Nanobody variants against an Arabidopsis Gnk2-homologous domain

The target is the Gnk2-homologous domain of cysteine-rich repeat secretory protein 43 from Arabidopsis thaliana.

Target sequence: YLHHKCSNTQGKYKQGSAFEKNLNLVLSTITSIGNFRDGFRYTEEGEDPNNVFVMFQCRGDSYWSKCPPCISTAVSGLRRRCPRNKGAIIWYDQCLLKISSVAS

Starting nanobody, numbered sequentially along the chain: DVQLVESGGGLVQPGGSLRLSCAASGFLSRNYAMSWFRQAPGKEREFIGAISGRGKLTYYAVSEKGRFTISRDNSKNTLYLQMNSLRPEDTAVYYCAAGRWLSRSSTEEDADYWGQGTLVTVSS

Here is the predicted structure of the unmutated complex.
Amino acid sequence: YLHHKCSNTQGKYKQGSAFEKNLNLVLSTITSIGNFRDGFRYTEEGEDPNNVFVMFQCRGDSYWSKCPPCISTAVSGLRRRCPRNKGAIIWYDQCLLKISSVAS
Amino acid sequence: DVQLVESGGGLVQPGGSLRLSCAASGFLSRNYAMSWFRQAPGKEREFIGAISGRGKLTYYAVSEKGRFTISRDNSKNTLYLQMNSLRPEDTAVYYCAAGRWLSRSSTEEDADYWGQGTLVTVSS
Repeated sequence: YLHHKCSNTQGKYKQGSAFEKNLNLVLSTITSIGNFRDGFRYTEEGEDPNNVFVMFQCRGDSYWSKCPPCISTAVSGLRRRCPRNKGAIIWYDQCLLKISSVAS
Repeated sequence: DVQLVESGGGLVQPGGSLRLSCAASGFLSRNYAMSWFRQAPGKEREFIGAISGRGKLTYYAVSEKGRFTISRDNSKNTLYLQMNSLRPEDTAVYYCAAGRWLSRSSTEEDADYWGQGTLVTVSS
């Protein structure tokens, strides 16, 4: 763990909300990805006003075997450190994870 | 079911330009990233570039930067590839693909749906 930021301007979502369902869907697919060739992934899910935007970046392709464990740790860490935030970013030694309710 | 159909391939002279289209039919999430690949005779399928679902993020293979432009029109559910300054080495079958995750150097494993391809021949 290096750092995190929780967005104050994007607000929070409620447990059981459509936003949470969309976020959980995306985050479940991110932990299933086994091939991180360039270490970057981005996706969008849902419809207005419950859009979720997710990006992650791993360090260089020489570290591909460390990327999946780091992403799994980042998902858990982001939920713990920025509970129910619609926007957040968390940094680890080997990766970063960002979620947002607005397109980048 | 989702179908991706490429069009716009054909014969073009070196130095010429060509615009490829990929129409998506069926239920394709507008959030899906879309990408272009090509396969020259005797070679493995090669990533050209990709664009995010809303079209705000676009990535290109390093070798193709500057000659090719990817765009998408979500009102028509269509992906485009503008190719300029074409060379004989660009002769290939061009494929569009769609998948949940956008990558900067997508592999075939990242795509959920593939088109059947359109042939581009660059020859005098």

All structures and binding effects here are computed predictions, not measurements.

What does R100S, in CDR3, do to the starting nanobody? It is predicted to be severely damaging. Arg100 forms a salt bridge with target Glu45, rests against Thr29 and hydrogen-bonds through its backbone to Thr43. With serine, the complex cannot be modelled reliably, plausibly because a short, neutral side chain supplies neither the reach nor the charge. The starting design remains the template, the best design so far, on which the next variant is built.

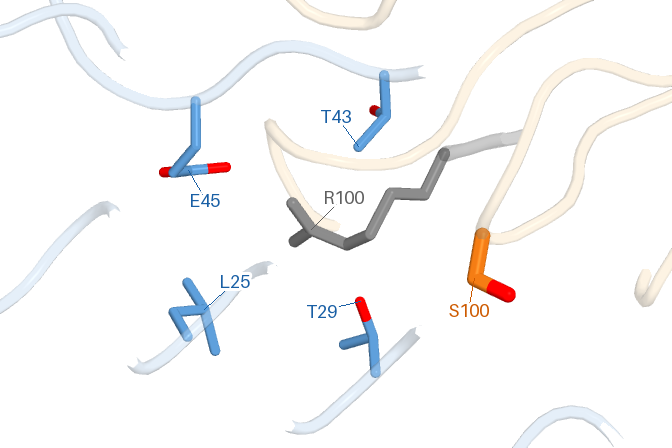
R100S, with the old side chain in gray, the new one in orange, and target Thr29, Thr43 and Glu45 in blue. Only one of the repeated predictions is pictured each time, with dashes for its possible hydrogen bonds; the description keeps to bonds found in a majority of the models.

How does S103K, further along CDR3, fare? It underperforms in silico and is dropped. Ser103 lies against target Arg41, so a long, positive lysine might crowd or repel that residue. No dependable binding arrangement emerges for the variant, leaving this an inference.

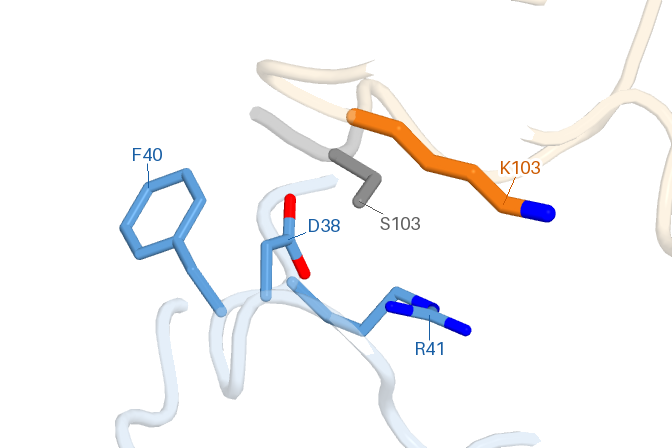
S103K beside target Asp38, Phe40 and Arg41.

What follows from S105E in the same loop? The result is a predicted gain, and the variant becomes the template. Ser105 makes a backbone hydrogen bond to target Asp38, whereas glutamate lies along target Arg37 and forms a salt bridge with it. The charges are complementary, but that need not be the cause, since a longer side chain may also settle the loop differently.

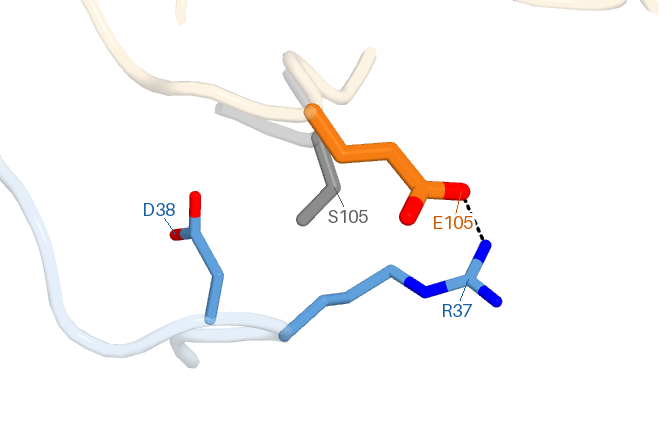
S105E with target Arg37 and Asp38.

Does exchanging one aromatic for another in CDR3, W101F, matter? Yes, the variant ranks worse and is set aside. Trp101 hydrogen-bonds to target Thr29 and spreads over Val26, Ile30, Arg41, Tyr42, Thr43 and Val54. Phenylalanine covers part of this patch and reaches Ile33, but cannot make the hydrogen bond. Elsewhere, binder Tyr59 leaves target Phe40, suggesting that the phenyl ring seats the nanobody less favorably.

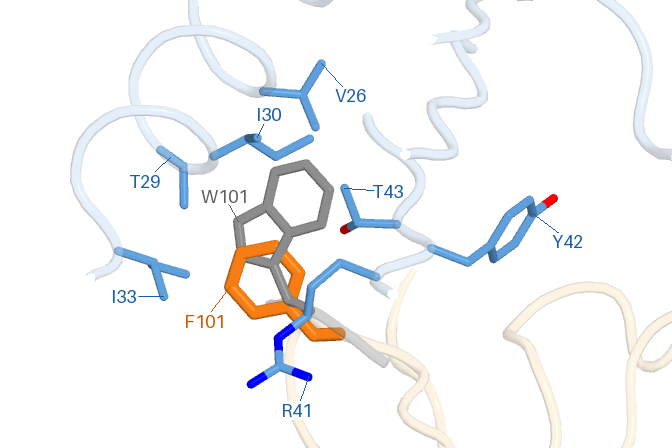
W101F among target Val26, Thr29, Ile30, Ile33, Arg41 and Thr43.

What about W101I at the same position? This mutation is predicted to be advantageous and is carried forward. Of tryptophan's partners, isoleucine touches only target Thr29 and Arg41, and binder Asp110 loses its salt bridge to Arg41. The reduced contacts do not explain the gain, although a compact, branched side chain may fit more easily between the target's helix and strand.

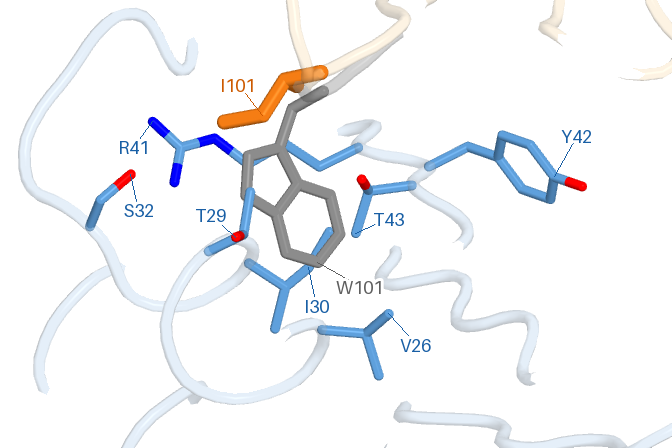
W101I among target Val26, Thr29, Ile30, Arg41 and Tyr42.

Where does S106M, also in CDR3, rank? It ranks better and becomes the template. Ser106 has no consistent target partner, and methionine only grazes target Asn35. However, binder Glu109 and Asp110 now settle against Asn35, with Asp110 adding a hydrogen bond. The benefit may therefore be indirect, arising from the shape of the loop.

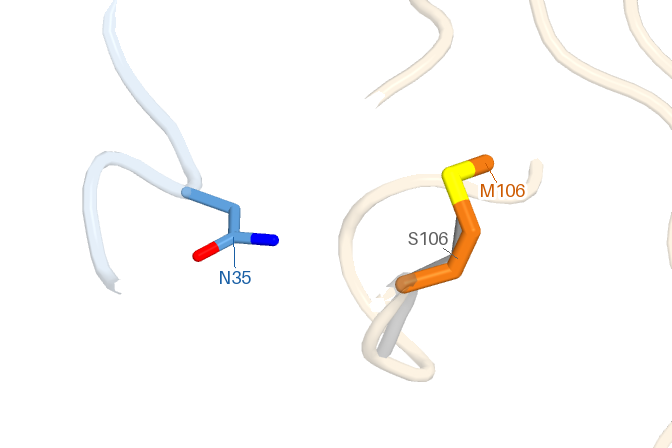
S106M near target Asn35.

What happens when D110Y puts an aromatic residue late in CDR3? The change is predicted to be tolerated, with no real gain, so the template keeps aspartate. Asp110 hydrogen-bonds to target Asn35, while tyrosine instead leans on Ile33 and hydrogen-bonds to Arg41. These new contacts may offset the losses, which include the salt bridge from binder Arg100 to target Glu45.

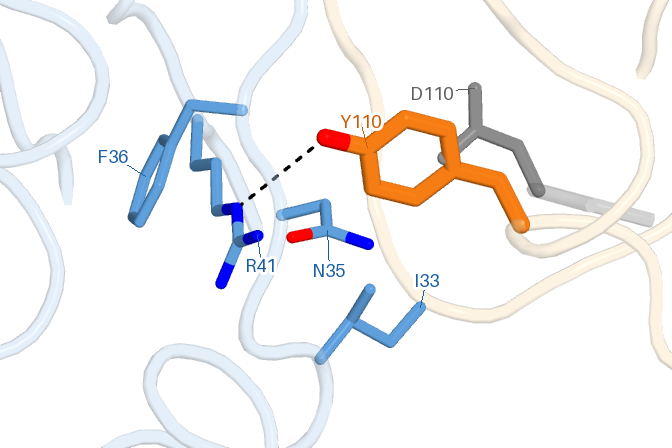
D110Y with target Ile33, Asn35 and Arg41.

How does R54N, in CDR2, compare with the template? It ranks about level and is not adopted. Arg54 forms a salt bridge with target Glu44 and hydrogen-bonds to Asn51 and the Gly46 backbone. Asparagine gives these up but preserves the packing and backbone hydrogen bond with Glu44. Positive charge here thus appears dispensable.

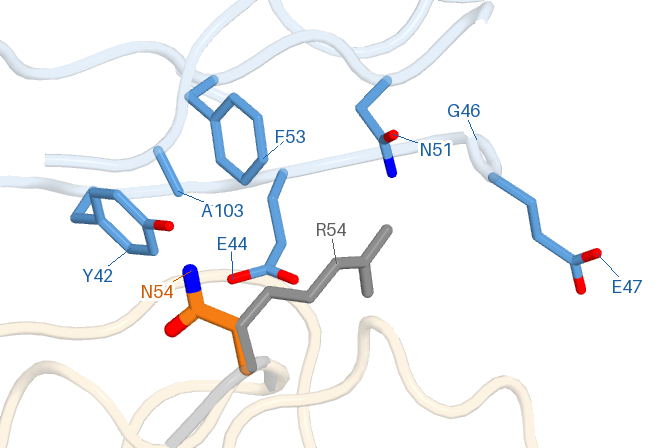
R54N with target Glu44, Gly46 and Asn51.

What does G53L do at the neighboring CDR2 position? It brings a predicted loss, so glycine stays. Gly53 only brushes target Glu44, whereas leucine presses against both Tyr42 and Glu44. Meanwhile, binder Asn31 in CDR1 loses its hold on target Glu44, Glu45 and Gly46. The added bulk seems to win local contact by displacing an adjacent loop.

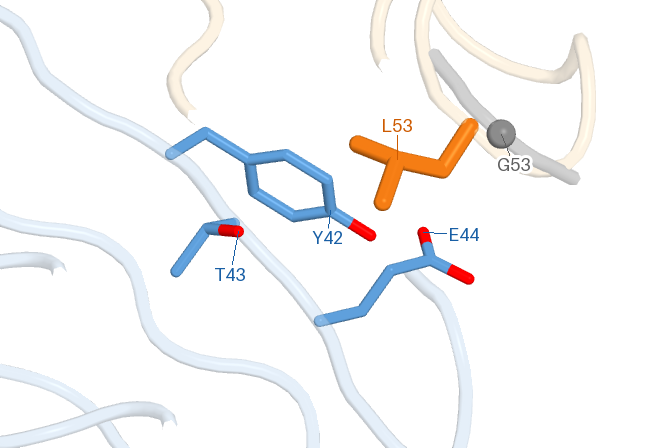
G53L beside target Tyr42, Thr43 and Glu44.

What is the effect of an aromatic replacement in CDR2, R54Y? The prediction is essentially unchanged, and so is the template. Tyrosine lacks arginine's salt bridge to target Glu44, but keeps the packing and backbone bond there, still hydrogen-bonds to Asn51, and reaches Phe53. All the side chains tried here share those Glu44 contacts, which may matter more than charge.

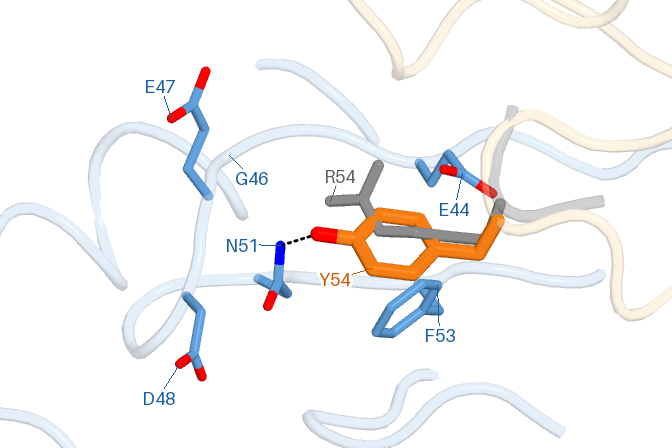
R54Y with target Glu44, Asn51 and Phe53.

Does the isomer swap L57I in CDR2 register? It underperforms slightly in silico, and leucine is retained. Both side chains rest on target Tyr42, but in the variant binder Ser52 parts from that ring and binder Lys56 from target Ala103. Branching closer to the backbone may nudge the loop out of position.

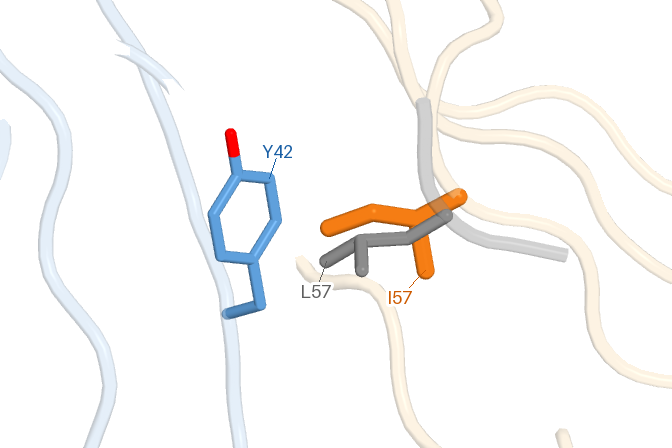
L57I against target Tyr42.

How does the current template respond to I101F in CDR3? It suffers a large predicted loss, so isoleucine stays. Phenylalanine keeps the contacts with target Thr29 and Arg41 and adds Thr43, yet binder Glu105 loses its backbone bond to target Asp38, and binder Glu109 its packing against target Asn35. As with W101F, the phenyl ring seems to disturb contacts beyond its own site.

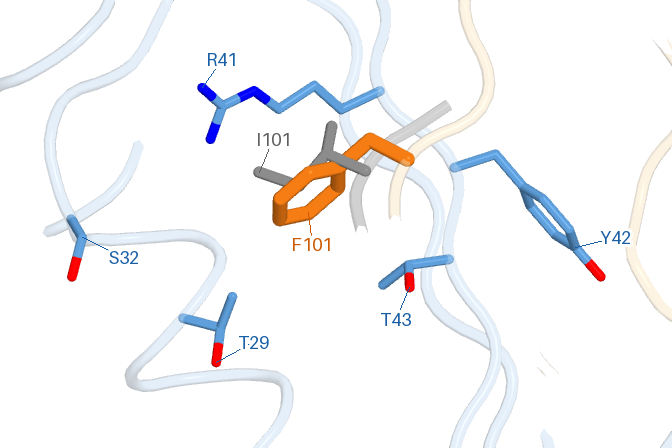
I101F among target Thr29, Arg41 and Thr43.

What comes of reversing a CDR3 charge with D110R? The variant ranks far worse and is discarded. Aspartate sits against target Asn35, while arginine bonds to that residue's backbone, touches Ile33 and brings its positive charge close to target Arg41. Since the bulky but neutral tyrosine is tolerated here, repulsion is a likelier cause than size.

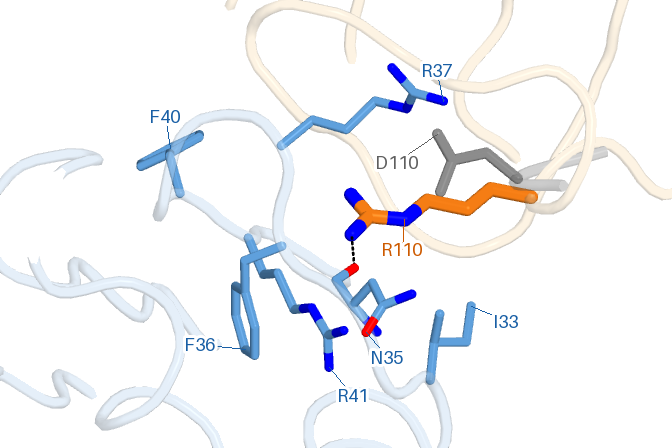
D110R with target Ile33, Asn35 and Arg41.

And what of another CDR3 charge reversal, E105R? It is predicted to be neutral, and glutamate remains. In this template, Glu105 no longer shows its salt bridge to target Arg37 and instead makes backbone hydrogen bonds to Asn35 and Asp38. Arginine makes the same bonds, which suggests that negative charge is not what this position needs.

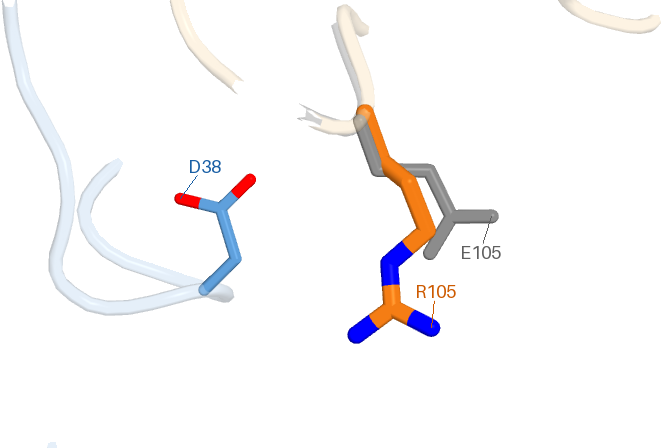
E105R beside target Asp38.

How does T107D, adding an acid to CDR3, turn out? It underperforms heavily in silico and is not kept. Thr107 lies against target Arg37, and aspartate turns this into a salt bridge while also hydrogen-bonding to Asn35. However, binder Glu109 and Asp110 lose contacts with Asn35, and binder Arg54 loses its salt bridge to target Glu44. Another carboxylate in an already acidic stretch may repel its neighbors and compete for their partner.

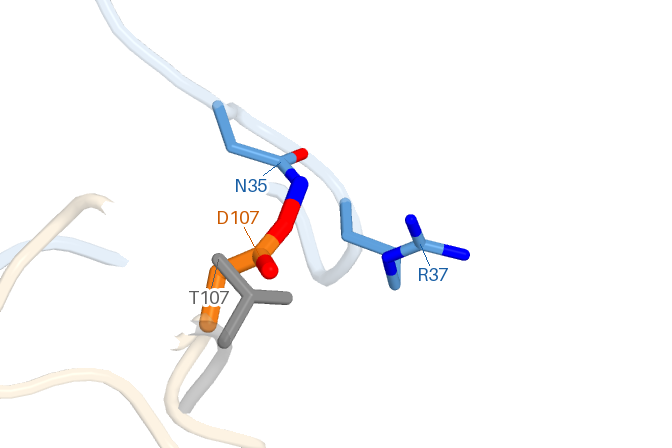
T107D with target Asn35 and Arg37.

What does R104P do in the middle of CDR3? It is predicted to be highly damaging, so arginine stays. Arg104 lies on target Phe40, hydrogen-bonds to Gln57 and makes a backbone bond to Asp38. Proline touches Asp38 and Phe40 but makes neither bond, and binder Glu105 ends up near the like-charged Asp38. Proline's rigid ring and missing amide hydrogen probably suit this backbone poorly, though the lost side-chain bond may also count.

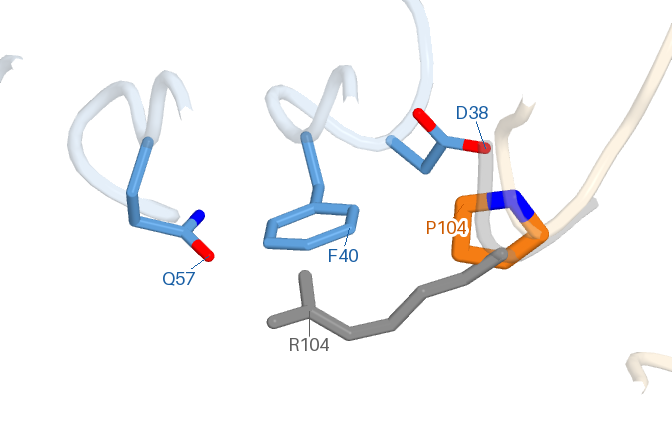
R104P with target Asp38, Phe40 and Gln57.

Where does S52W, in CDR2, place relative to the template? It ranks worse, and serine is retained. Ser52 touches only target Tyr42, while tryptophan extends across Thr43 and Glu44 and hydrogen-bonds to the latter. In exchange, binder Arg54 loses its backbone bond to Glu44, and binder Asn31 its contact with target Glu45. As with G53L, bulk appears to push useful neighbors away.

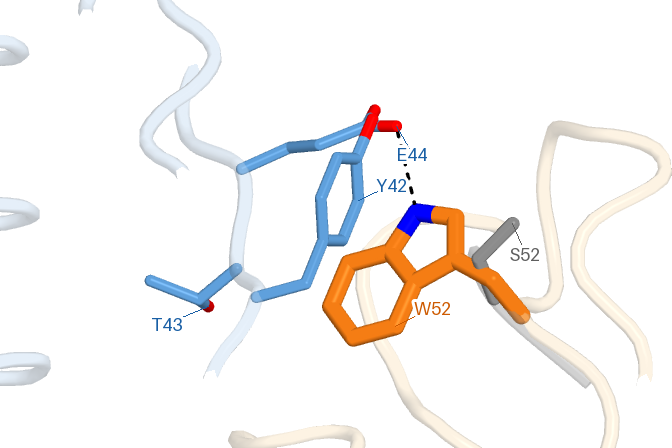
S52W beside target Tyr42, Thr43 and Glu44.

The best design overall carries W101I+S105E+S106M. It ranks far better than the starting nanobody, and its interface is modelled with confidence.

Final sequence: DVQLVESGGGLVQPGGSLRLSCAASGFLSRNYAMSWFRQAPGKEREFIGAISGRGKLTYYAVSEKGRFTISRDNSKNTLYLQMNSLRPEDTAVYYCAAGRILSREMTEEDADYWGQGTLVTVSS

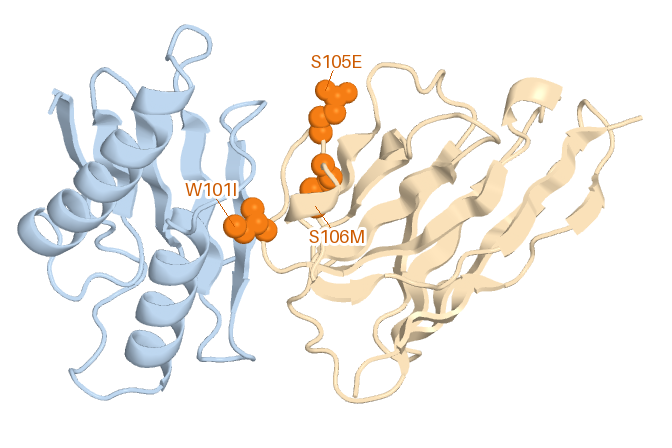
The whole final complex, with the target in pale blue, the binder in pale orange and the side chains that differ from the start as orange spheres.

The predictions favor a binder whose CDR3 follows the target strand from Phe40 to Glu45. Binder Arg100 offers a long, positive side chain to target Glu45, Leu102 pairs its backbone with target Tyr42, and Arg104 reaches target Phe40 and Gln57. At binder position 101, branched isoleucine is preferred to either aromatic tried, and at 103 small serine is preferred to lysine.

Around the target loop containing Asn35, Arg37 and Asp38, the models favor methionine at binder position 106 and threonine at 107. Position 105 accepts a long side chain of either charge, and 110 accepts aspartate or tyrosine. In CDR2 they favor small residues at 52 and 53 and, narrowly, leucine at 57, while 54 accepts varied side chains that keep its backbone bond to target Glu44.

The changes predicted to be worth avoiding in the binder are serine at 100, phenylalanine at 101, positive charge near target Arg41 at 103 or 110, proline at 104, aspartate at 107 and bulk at 52 or 53. Extra contact at one position often comes at the expense of its neighbors, so each mutation is best judged across the whole interface.